# Side-chain changes in a minibinder for a polymerase nucleotidyl transferase domain-containing protein

The target is a polymerase nucleotidyl transferase domain-containing protein.

Target sequence: MEFKKLLEELKKLNLPVEQYAIFGSGPMAIRSIRESSDLDIVVLDELWQKFVSKYSTKEGNESIIQVGNIEICKDILPWLDDTEEMIKRSDIIEGLPFLTLEDTINFKTKLGREKDKKDIELIKEYLEKN

Starting binder sequence: MTVEDVLREVAEKMPSPEAAAELIRRFREFLREHPGKRVFSAIINAPGGNAYALKYVRRKSGEVAIVAYFLDGETRELTTIVSRPFRPQ

Computed backbone of the complex, before any changes:
Amino acid sequence: MEFKKLLEELKKLNLPVEQYAIFGSGPMAIRSIRESSDLDIVVLDELWQKFVSKYSTKEGNESIIQVGNIEICKDILPWLDDTEEMIKRSDIIEGLPFLTLEDTINFKTKLGREKDKKDIELIKEYLEKN
Amino acid sequence: MTVEDVLREVAEKMPSPEAAAELIRRFREFLREHPGKRVFSAIINAPGGNAYALKYVRRKSGEVAIVAYFLDGETRELTTIVSRPFRPQ
Repeated sequence: MEFKKLLEELKKLNLPVEQYAIFGSGPMAIRSIRESSDLDIVVLDELWQKFVSKYSTKEGNESIIQVGNIEICKDILPWLDDTEEMIKRSDIIEGLPFLTLEDTINFKTKLGREKDKKDIELIKEYLEKN
Repeated sequence: MTVEDVLREVAEKMPSPEAAAELIRRFREFLREHPGKRVFSAIINAPGGNAYALKYVRRKSGEVAIVAYFLDGETRELTTIVSRPFRPQ
């Protein structure tokens, strides 16, 4: 699915911008660093409790809820350091909160997959030009 | 409920006893040496792409959450082993 359609689905949820941020590949996609077919958000505990009251977590992963094409992640994932601070400093782009590119680099560094290393290089190239 | 009760459960449920012991050791060191800090996170990468993690957050309310994770290197599925929000005694 196109990333812009995923953003329209997220906007329909009408979530409080101070309680979540788009992370993963979304911060790259919104800045045209590369395309993304995924939309992942990390949510603070108050917002998480609202999701878990309406939806089931993924089998084998109590920290993830799937709502349509959106993956909602609990704020206590080990690959994200201080989620409250990350959300507070997030970039508001097209009315939506995105993790900063610096926090995105930190997240992908901890994941450490070959795909993530390539993404970090793309982000660094983008930051050198902008 | 106490932090030690949760750490005992982590030690019991983690698929790798060695990873659990190291995560717990790092966390106890963190508690001792950084009592003012609200967040602890540690990840141990193991052969076969397996990973084990421990995350601790003290919220402004005084409630703490301690979560342990196992990442299966073959399936790439993330399993929450322990998830405990509580107020320390």

Every structure here is predicted, and every outcome comes from scoring its interface rather than from a measurement.

## The binder's third and fourth strands

What does aspartate in place of Leu78 do on the binder's fourth strand?

The variant scores below the starting sequence, which remains the working design. Leu78 rests against the target's Trp79, and its backbone hydrogen-bonds to the target's Asn61. With aspartate, the binder cannot be placed reliably. A short, charged side chain is probably a poor substitute for leucine beside an aromatic ring.

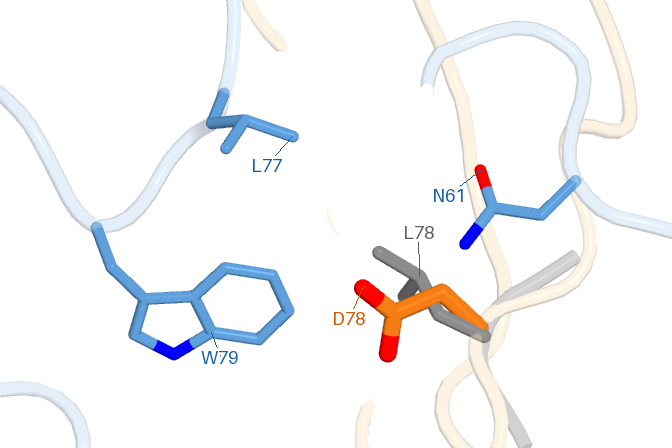
Aspartate (orange) in place of Leu78 (gray), overlaid on the earlier design's pose, with the target's Asn61, Leu77 and Trp79 in blue. Only one of the repeated predictions is pictured each time, with dashes for its possible hydrogen bonds; the description keeps to bonds found in a majority of the models.

How does glutamate in place of Ala65 fare on the third strand?

It underperforms in silico and is set aside. Ala65 has no consistent contact with the target, and the variant yields no dependable model of the complex, so the contacts do not explain the result.

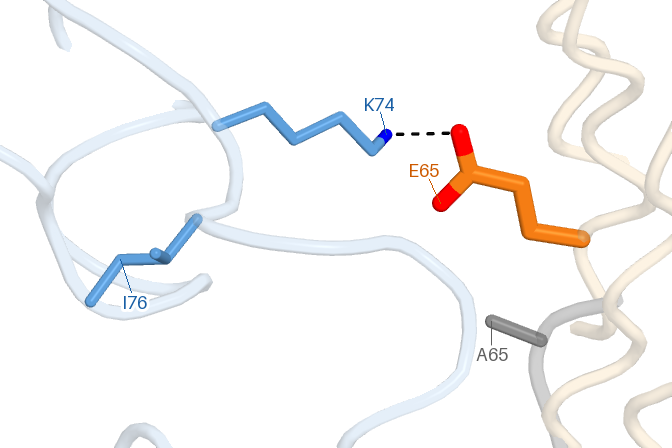
Glutamate in place of Ala65, with the target's Lys74 and Ile76.

What about leucine in place of Ala65?

The score is about level, and alanine stays. Leucine reaches the target's Ile76, as does the binder's Tyr69, and the binder's Lys60 gains a salt bridge to the target's Glu84. Meanwhile, the binder's Thr80 loses its hydrogen bond to the target's Ser63. Added contacts need not add up to a better prediction.

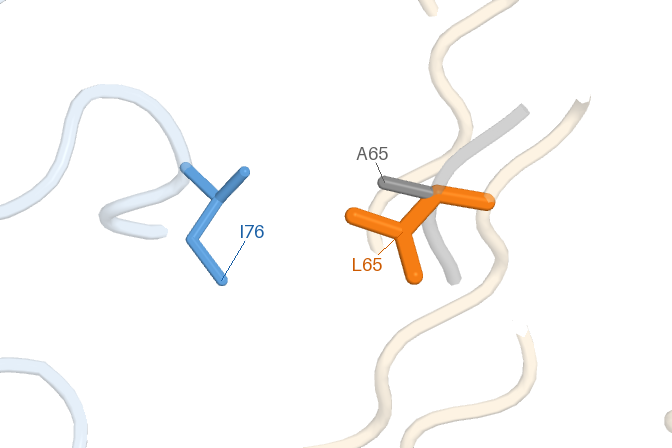
Leucine in place of Ala65, with the target's Ile76.

What follows from leucine in place of Val67, further along that strand?

This variant is inferior by the score, so valine is retained. Val67 packs against the target's Ile76, whereas the leucine variant has no convincing bound arrangement. Both residues are hydrophobic, which suggests that shape matters: valine is shorter, and its branching near the backbone suits a strand.

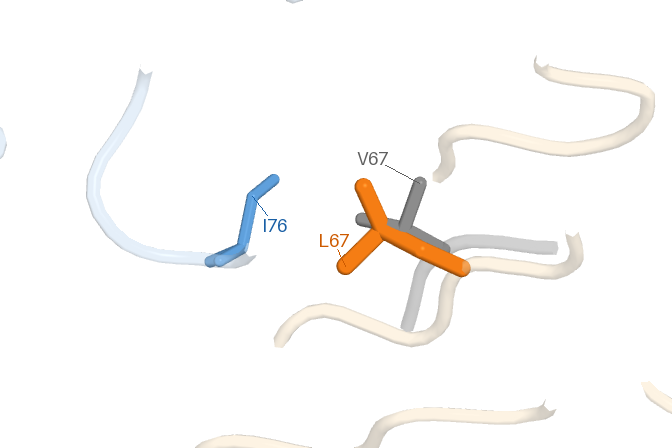
Leucine in place of Val67, with the target's Ile76.

How does the design respond to glutamate in place of Arg76 on the fourth strand?

It shows a predicted gain, and the variant becomes the working design. The arginine only grazes the target's Arg113, while glutamate forms a salt bridge with the target's Lys115. A negative charge plausibly suits this basic patch. Elsewhere, the binder's Ser41 and Lys55 settle against the target's Pro78, and Thr80 of the binder trades its bond to the target's Ser63 for a backbone-to-backbone hydrogen bond with the target's Gly60.

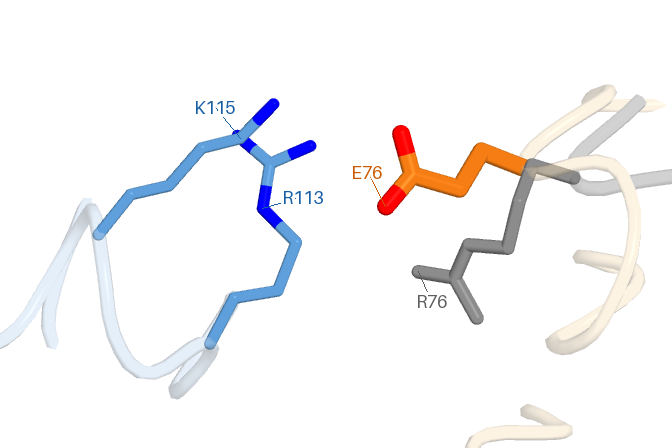
Glutamate in place of Arg76, with the target's Arg113 and Lys115.

## The target's loops around Trp79 and Glu62

What happens with isoleucine in place of Lys55 on the binder's second strand?

The variant is expected to be a much weaker binder and is dropped. Lys55 lies along the target's Ile76, Leu77 and Pro78 and hydrogen-bonds to the target's backbone at Leu77, Leu80 and Asp81. No reliable complex is predicted with isoleucine. Its side chain cannot donate hydrogen bonds, so the change likely removes an anchor on this loop.

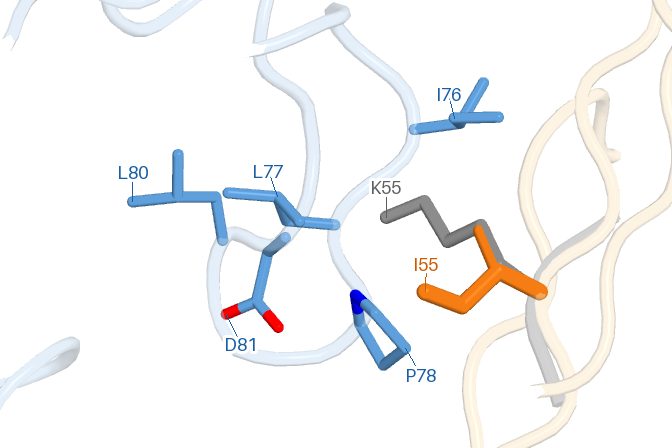
Isoleucine in place of Lys55, overlaid on the earlier design's pose, with the target's Ile76, Leu77, Pro78, Leu80 and Asp81.

Where does asparagine in place of Ser83, on the fourth strand, leave the score?

It scores below the working design, which keeps serine. Ser83 only brushes the target's Glu62 and Lys74, and asparagine makes a hydrogen bond to that glutamate. However, the binder's Thr80 loses its bonds to the target's backbone at Gly60 and Glu62 while regaining the one to Ser63. That rearrangement may cost more than the new bond provides.

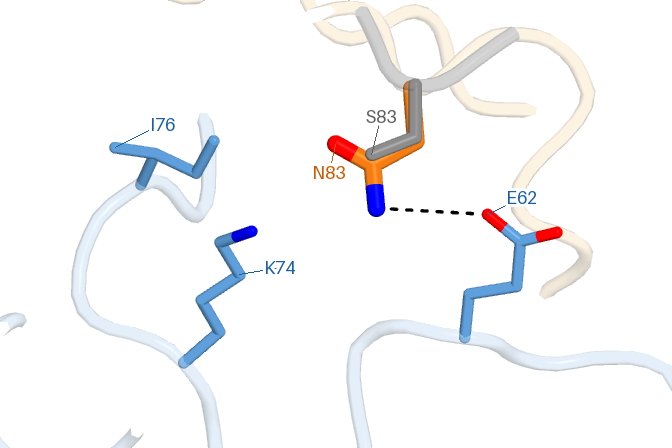
Asparagine in place of Ser83, with the target's Glu62, Lys74 and Ile76.

What comes of glutamine in place of Ala51 on the second strand?

It outperforms the working design in silico and is carried forward. Alanine makes no lasting contact, but glutamine hydrogen-bonds to the target's Trp79 and to the backbone of Lys110 and Leu111 in a target helix. Its length and amide tip appear to let it link loop and helix. Packing also shifts elsewhere, with the binder's Leu78 now resting on the target's Asn61.

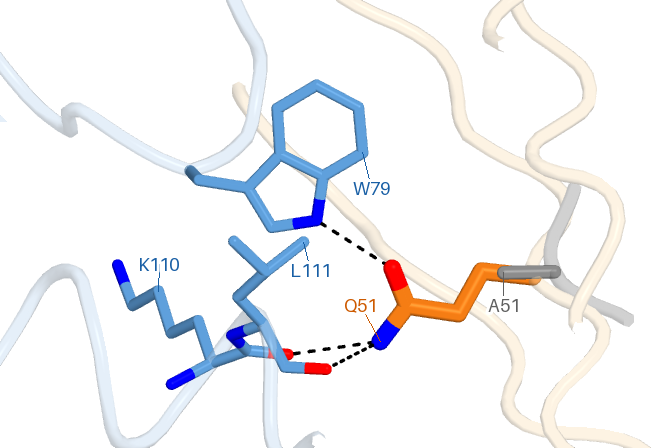
Glutamine in place of Ala51, with the target's Trp79, Lys110 and Leu111.

And asparagine in place of Ile43, on the first strand?

The predicted loss is large, so isoleucine stays. Ile43 nestles against the target's Pro78, Trp79 and Lys110, while asparagine hardly reaches the latter two. The binder's Gln51 also loses its bond to the backbone of that lysine. This spot seems to need hydrophobic bulk, which may also steady the polar contacts nearby.

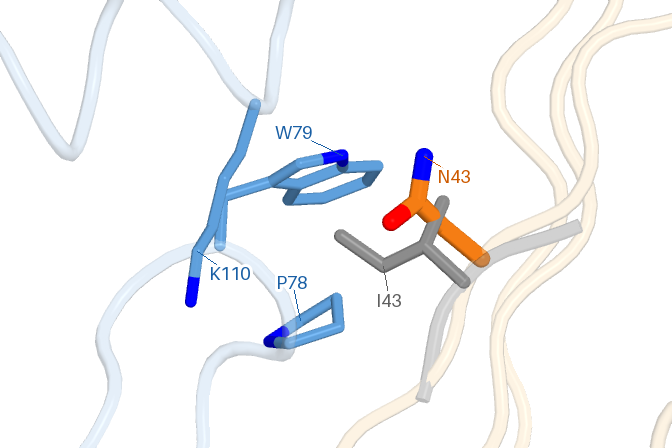
Asparagine in place of Ile43, with the target's Pro78, Trp79 and Lys110.

## The target's helix at Asp45

What is the effect of arginine in place of Pro85 on the binder's fourth strand?

The variant is superior by the score and takes over as the working design. Proline has no steady partner, whereas arginine forms a salt bridge with the target's Asp45, and the binder's Glu63 no longer sits close to that like charge. The binder's Ala53 and Tyr69 also gain packing on the target's Trp79. Better charge pairing is a likely cause, though removing proline from a strand could contribute.

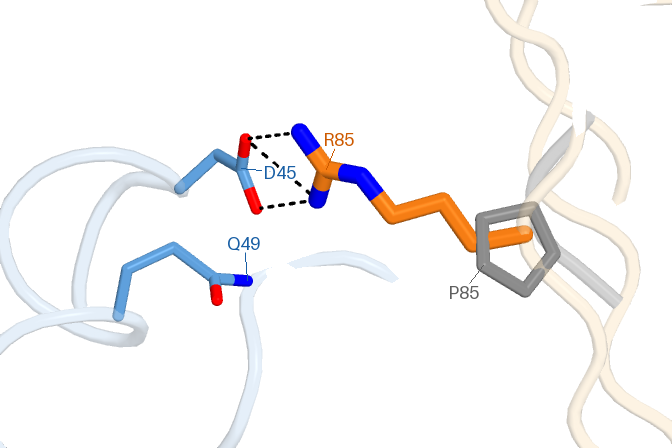
Arginine in place of Pro85, with the target's Asp45 and Gln49.

## The target's Trp79 and the neighboring basic patch

How does tyrosine in place of Gln51 compare on the binder's second strand?

It scores far below the working design, and glutamine is kept. Tyrosine lies against the target's Trp79 and Leu111 but makes none of glutamine's hydrogen bonds. The binder's Ala53 and Tyr69 also lose their packing on that tryptophan. The position apparently rewards a well-placed amide more than a broad ring.

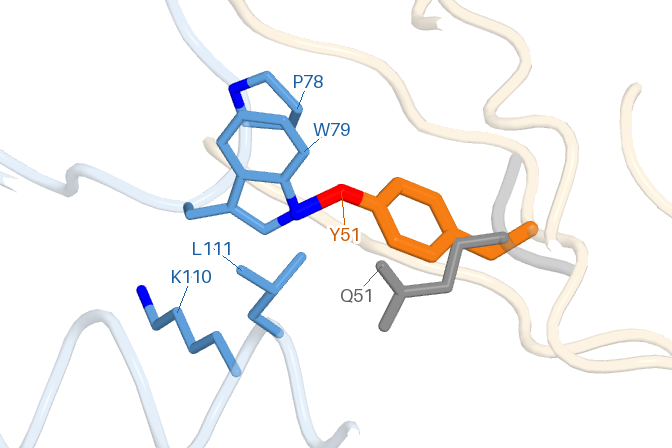
Tyrosine in place of Gln51, with the target's Pro78, Trp79, Lys110 and Leu111.

What does phenylalanine in place of Leu71 bring to the third strand?

It brings a predicted loss and is not adopted. Either side chain packs against the target's Trp79, but with phenylalanine the binder's Glu76 stops leaning on the target's Arg113. The rigid ring may fit less comfortably, although the contacts offer little explanation.

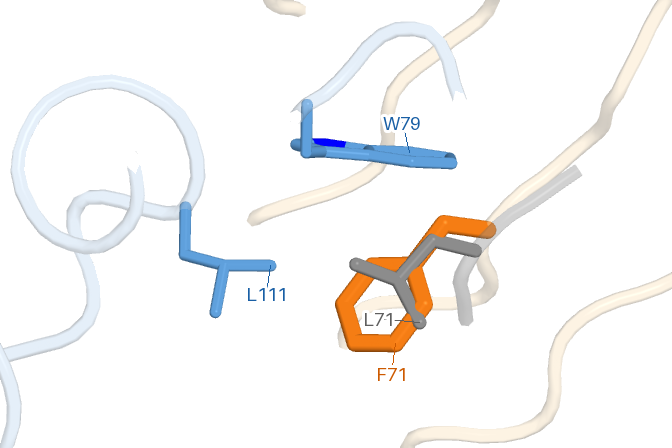
Phenylalanine in place of Leu71, with the target's Trp79 and Leu111.

What if the fourth strand carries asparagine in place of Glu76?

A weaker binder is expected, so glutamate remains. In the working design, Glu76 rests on the target's Arg113 and forms salt bridges with it and with the target's Lys115. Asparagine offers only a hydrogen bond to the arginine. Since glutamate scores above both a positive and a neutral residue here, its charge is probably what counts.

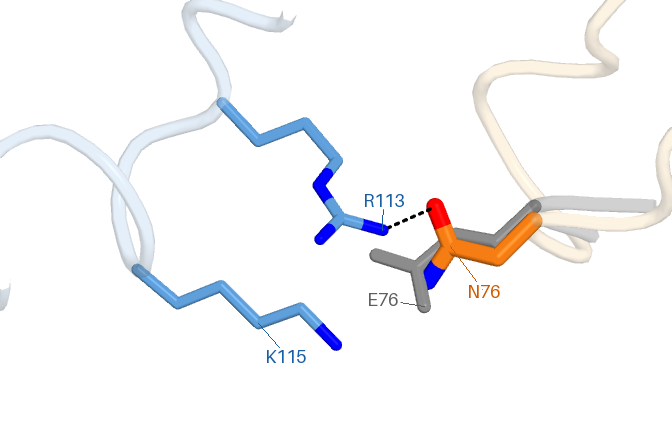
Asparagine in place of Glu76, with the target's Arg113 and Lys115.

## The target's acidic patch at Asp82 and Glu84

How does tyrosine in place of Arg38 turn out in a binder loop?

The two designs score about the same, and arginine is left in place. Its salt bridge to the target's Glu84 disappears in the variant, and tyrosine merely skims the target's Asp82. The bridge seems to contribute little, perhaps because water competes well for these charges.

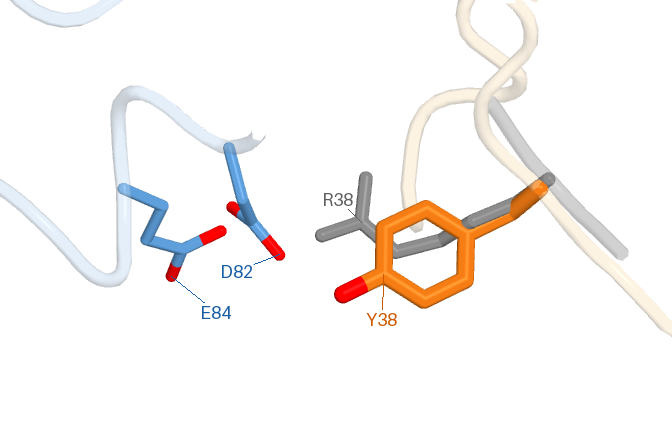
Tyrosine in place of Arg38, with the target's Asp82 and Glu84.

## The binder's sheet opposite the target's Ile76 and Gly60

What happens with tryptophan in place of Ala65 on the third strand?

The variant underperforms by a wide margin in silico and is discarded. Alanine now lightly touches the target's Ile76, and tryptophan packs against both that residue and the target's Lys74. Yet the binder's Ala53 and Tyr69 lose their hold on the target's Trp79. Leucine is tolerated here in the starting design, so the much larger ring may be pushing the sheet out of position.

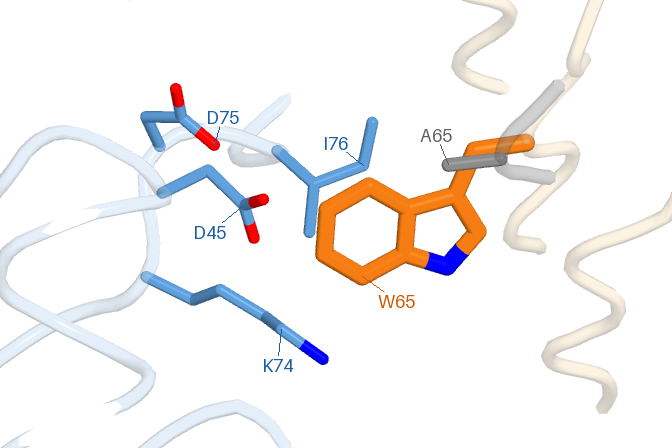
Tryptophan in place of Ala65, with the target's Asp45, Lys74, Asp75 and Ile76.

How about tryptophan in place of Tyr69 on the same strand?

It is far inferior by the score, and tyrosine stays. Tyr69 packs against the target's Ser63, Leu77, Pro78 and Trp79, and hydrogen-bonds to that serine and to the target's backbone at Ile76. Tryptophan keeps most of the packing but loses the hydrogen bonds and the Trp79 contact. Tyrosine's combination of ring and hydroxyl appears closely matched to this site.

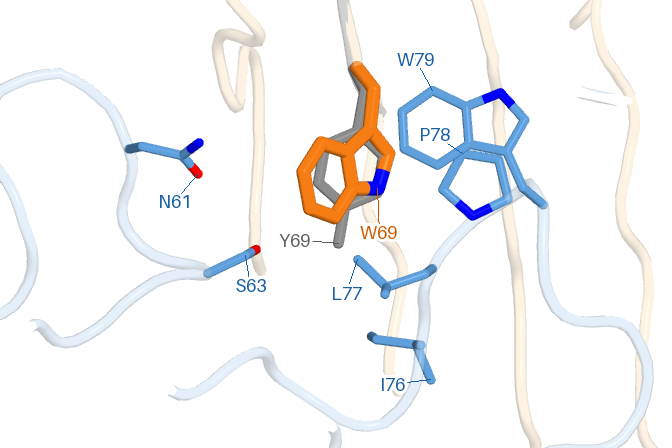
Tryptophan in place of Tyr69, with the target's Asn61, Ser63, Ile76, Leu77, Pro78 and Trp79.

What results from histidine in place of Thr79 on the fourth strand?

The result is a predicted loss, leaving the working design unchanged. Threonine has only glancing contact with the target's Gly60 and Asn61, and histidine with Gly60 alone. Other binder residues lose packing on the target's Pro78 and Trp79, so the effect may be indirect. The local contacts do not account for it.

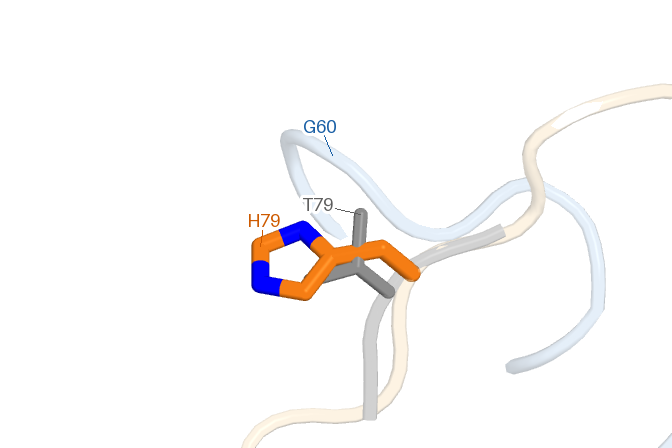
Histidine in place of Thr79, with the target's Gly60.

How does glutamate in place of Ala65 fare on the third strand of the current working design?

It scores above that design and is adopted. Where alanine scarcely meets the target's Ile76, glutamate packs against it and forms a salt bridge with the target's Lys74. There are apparent costs: Glu65 lies near the target's like-charged Asp45, and the binder's Arg59 loses its bridge to that aspartate and sits near the target's Lys74.

The same change underperforms in the starting design, which lacks the binder's Gln51, Glu76 and Arg85. Arg85 may make glutamate acceptable by offsetting the charge of the target's Asp45, but no variant isolates that effect.

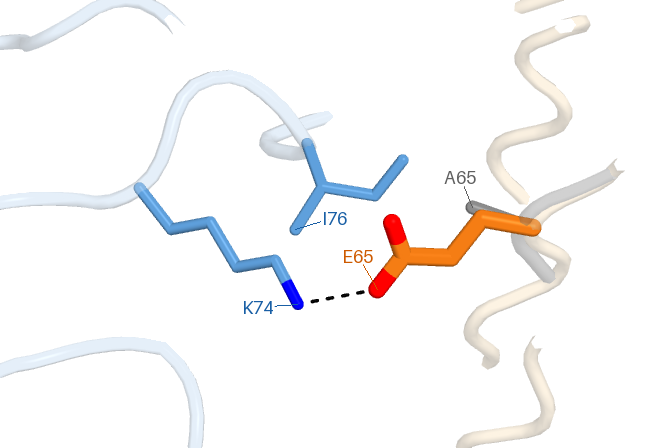
Glutamate in place of Ala65, with the target's Lys74 and Ile76.

## The whole interface

The best design overall carries glutamine in place of Ala51, glutamate in place of Ala65, glutamate in place of Arg76 and arginine in place of Pro85. It scores far above the start, and its interface is predicted with confidence.

Its sequence: MTVEDVLREVAEKMPSPEAAAELIRRFREFLREHPGKRVFSAIINAPGGNQYALKYVRRKSGEVEIVAYFLDGETEELTTIVSRRFRPQ

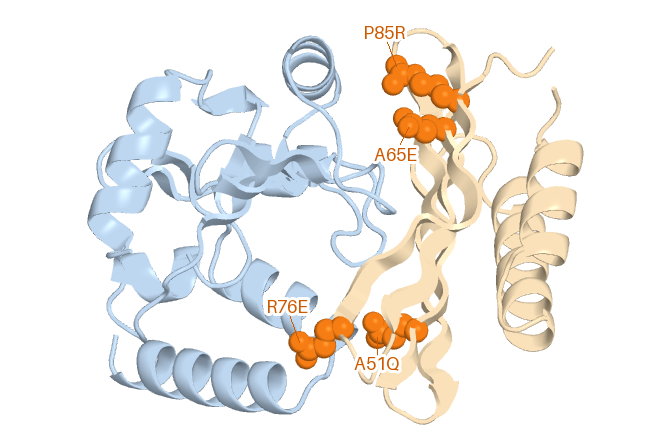
The final complex, with the target in pale blue, the binder in pale orange and the side chains that differ from the start as orange spheres.

What does this target want from a binder?

The predictions favor a sheet fitted closely to the target's loop from Ile76 to Asp81. On the binder, medium-sized hydrophobic side chains supply the packing: Ile43, Val67, Leu71 and Leu78. Hydrogen bonds, including bonds to the target's backbone, come from the amide of Gln51, the amine of Lys55 and the hydroxyl of Tyr69. The replacements tried at positions 43, 51, 55 and 69 all bring large predicted losses.

Around this core, the predictions favor complementary charges: glutamate at binder position 76 for the target's Arg113 and Lys115, and arginine at 85 for its Asp45. Glutamate at 65 pairs with the target's Lys74, but its benefit depends on the rest of the binder.

The scores argue against short polar or charged residues at binder positions 43 and 78, extra bulk at 67 and 71, and tryptophan at 65. They also argue against giving up hydrogen bonds to the target's backbone in exchange for hydrophobic surface or a new side-chain contact.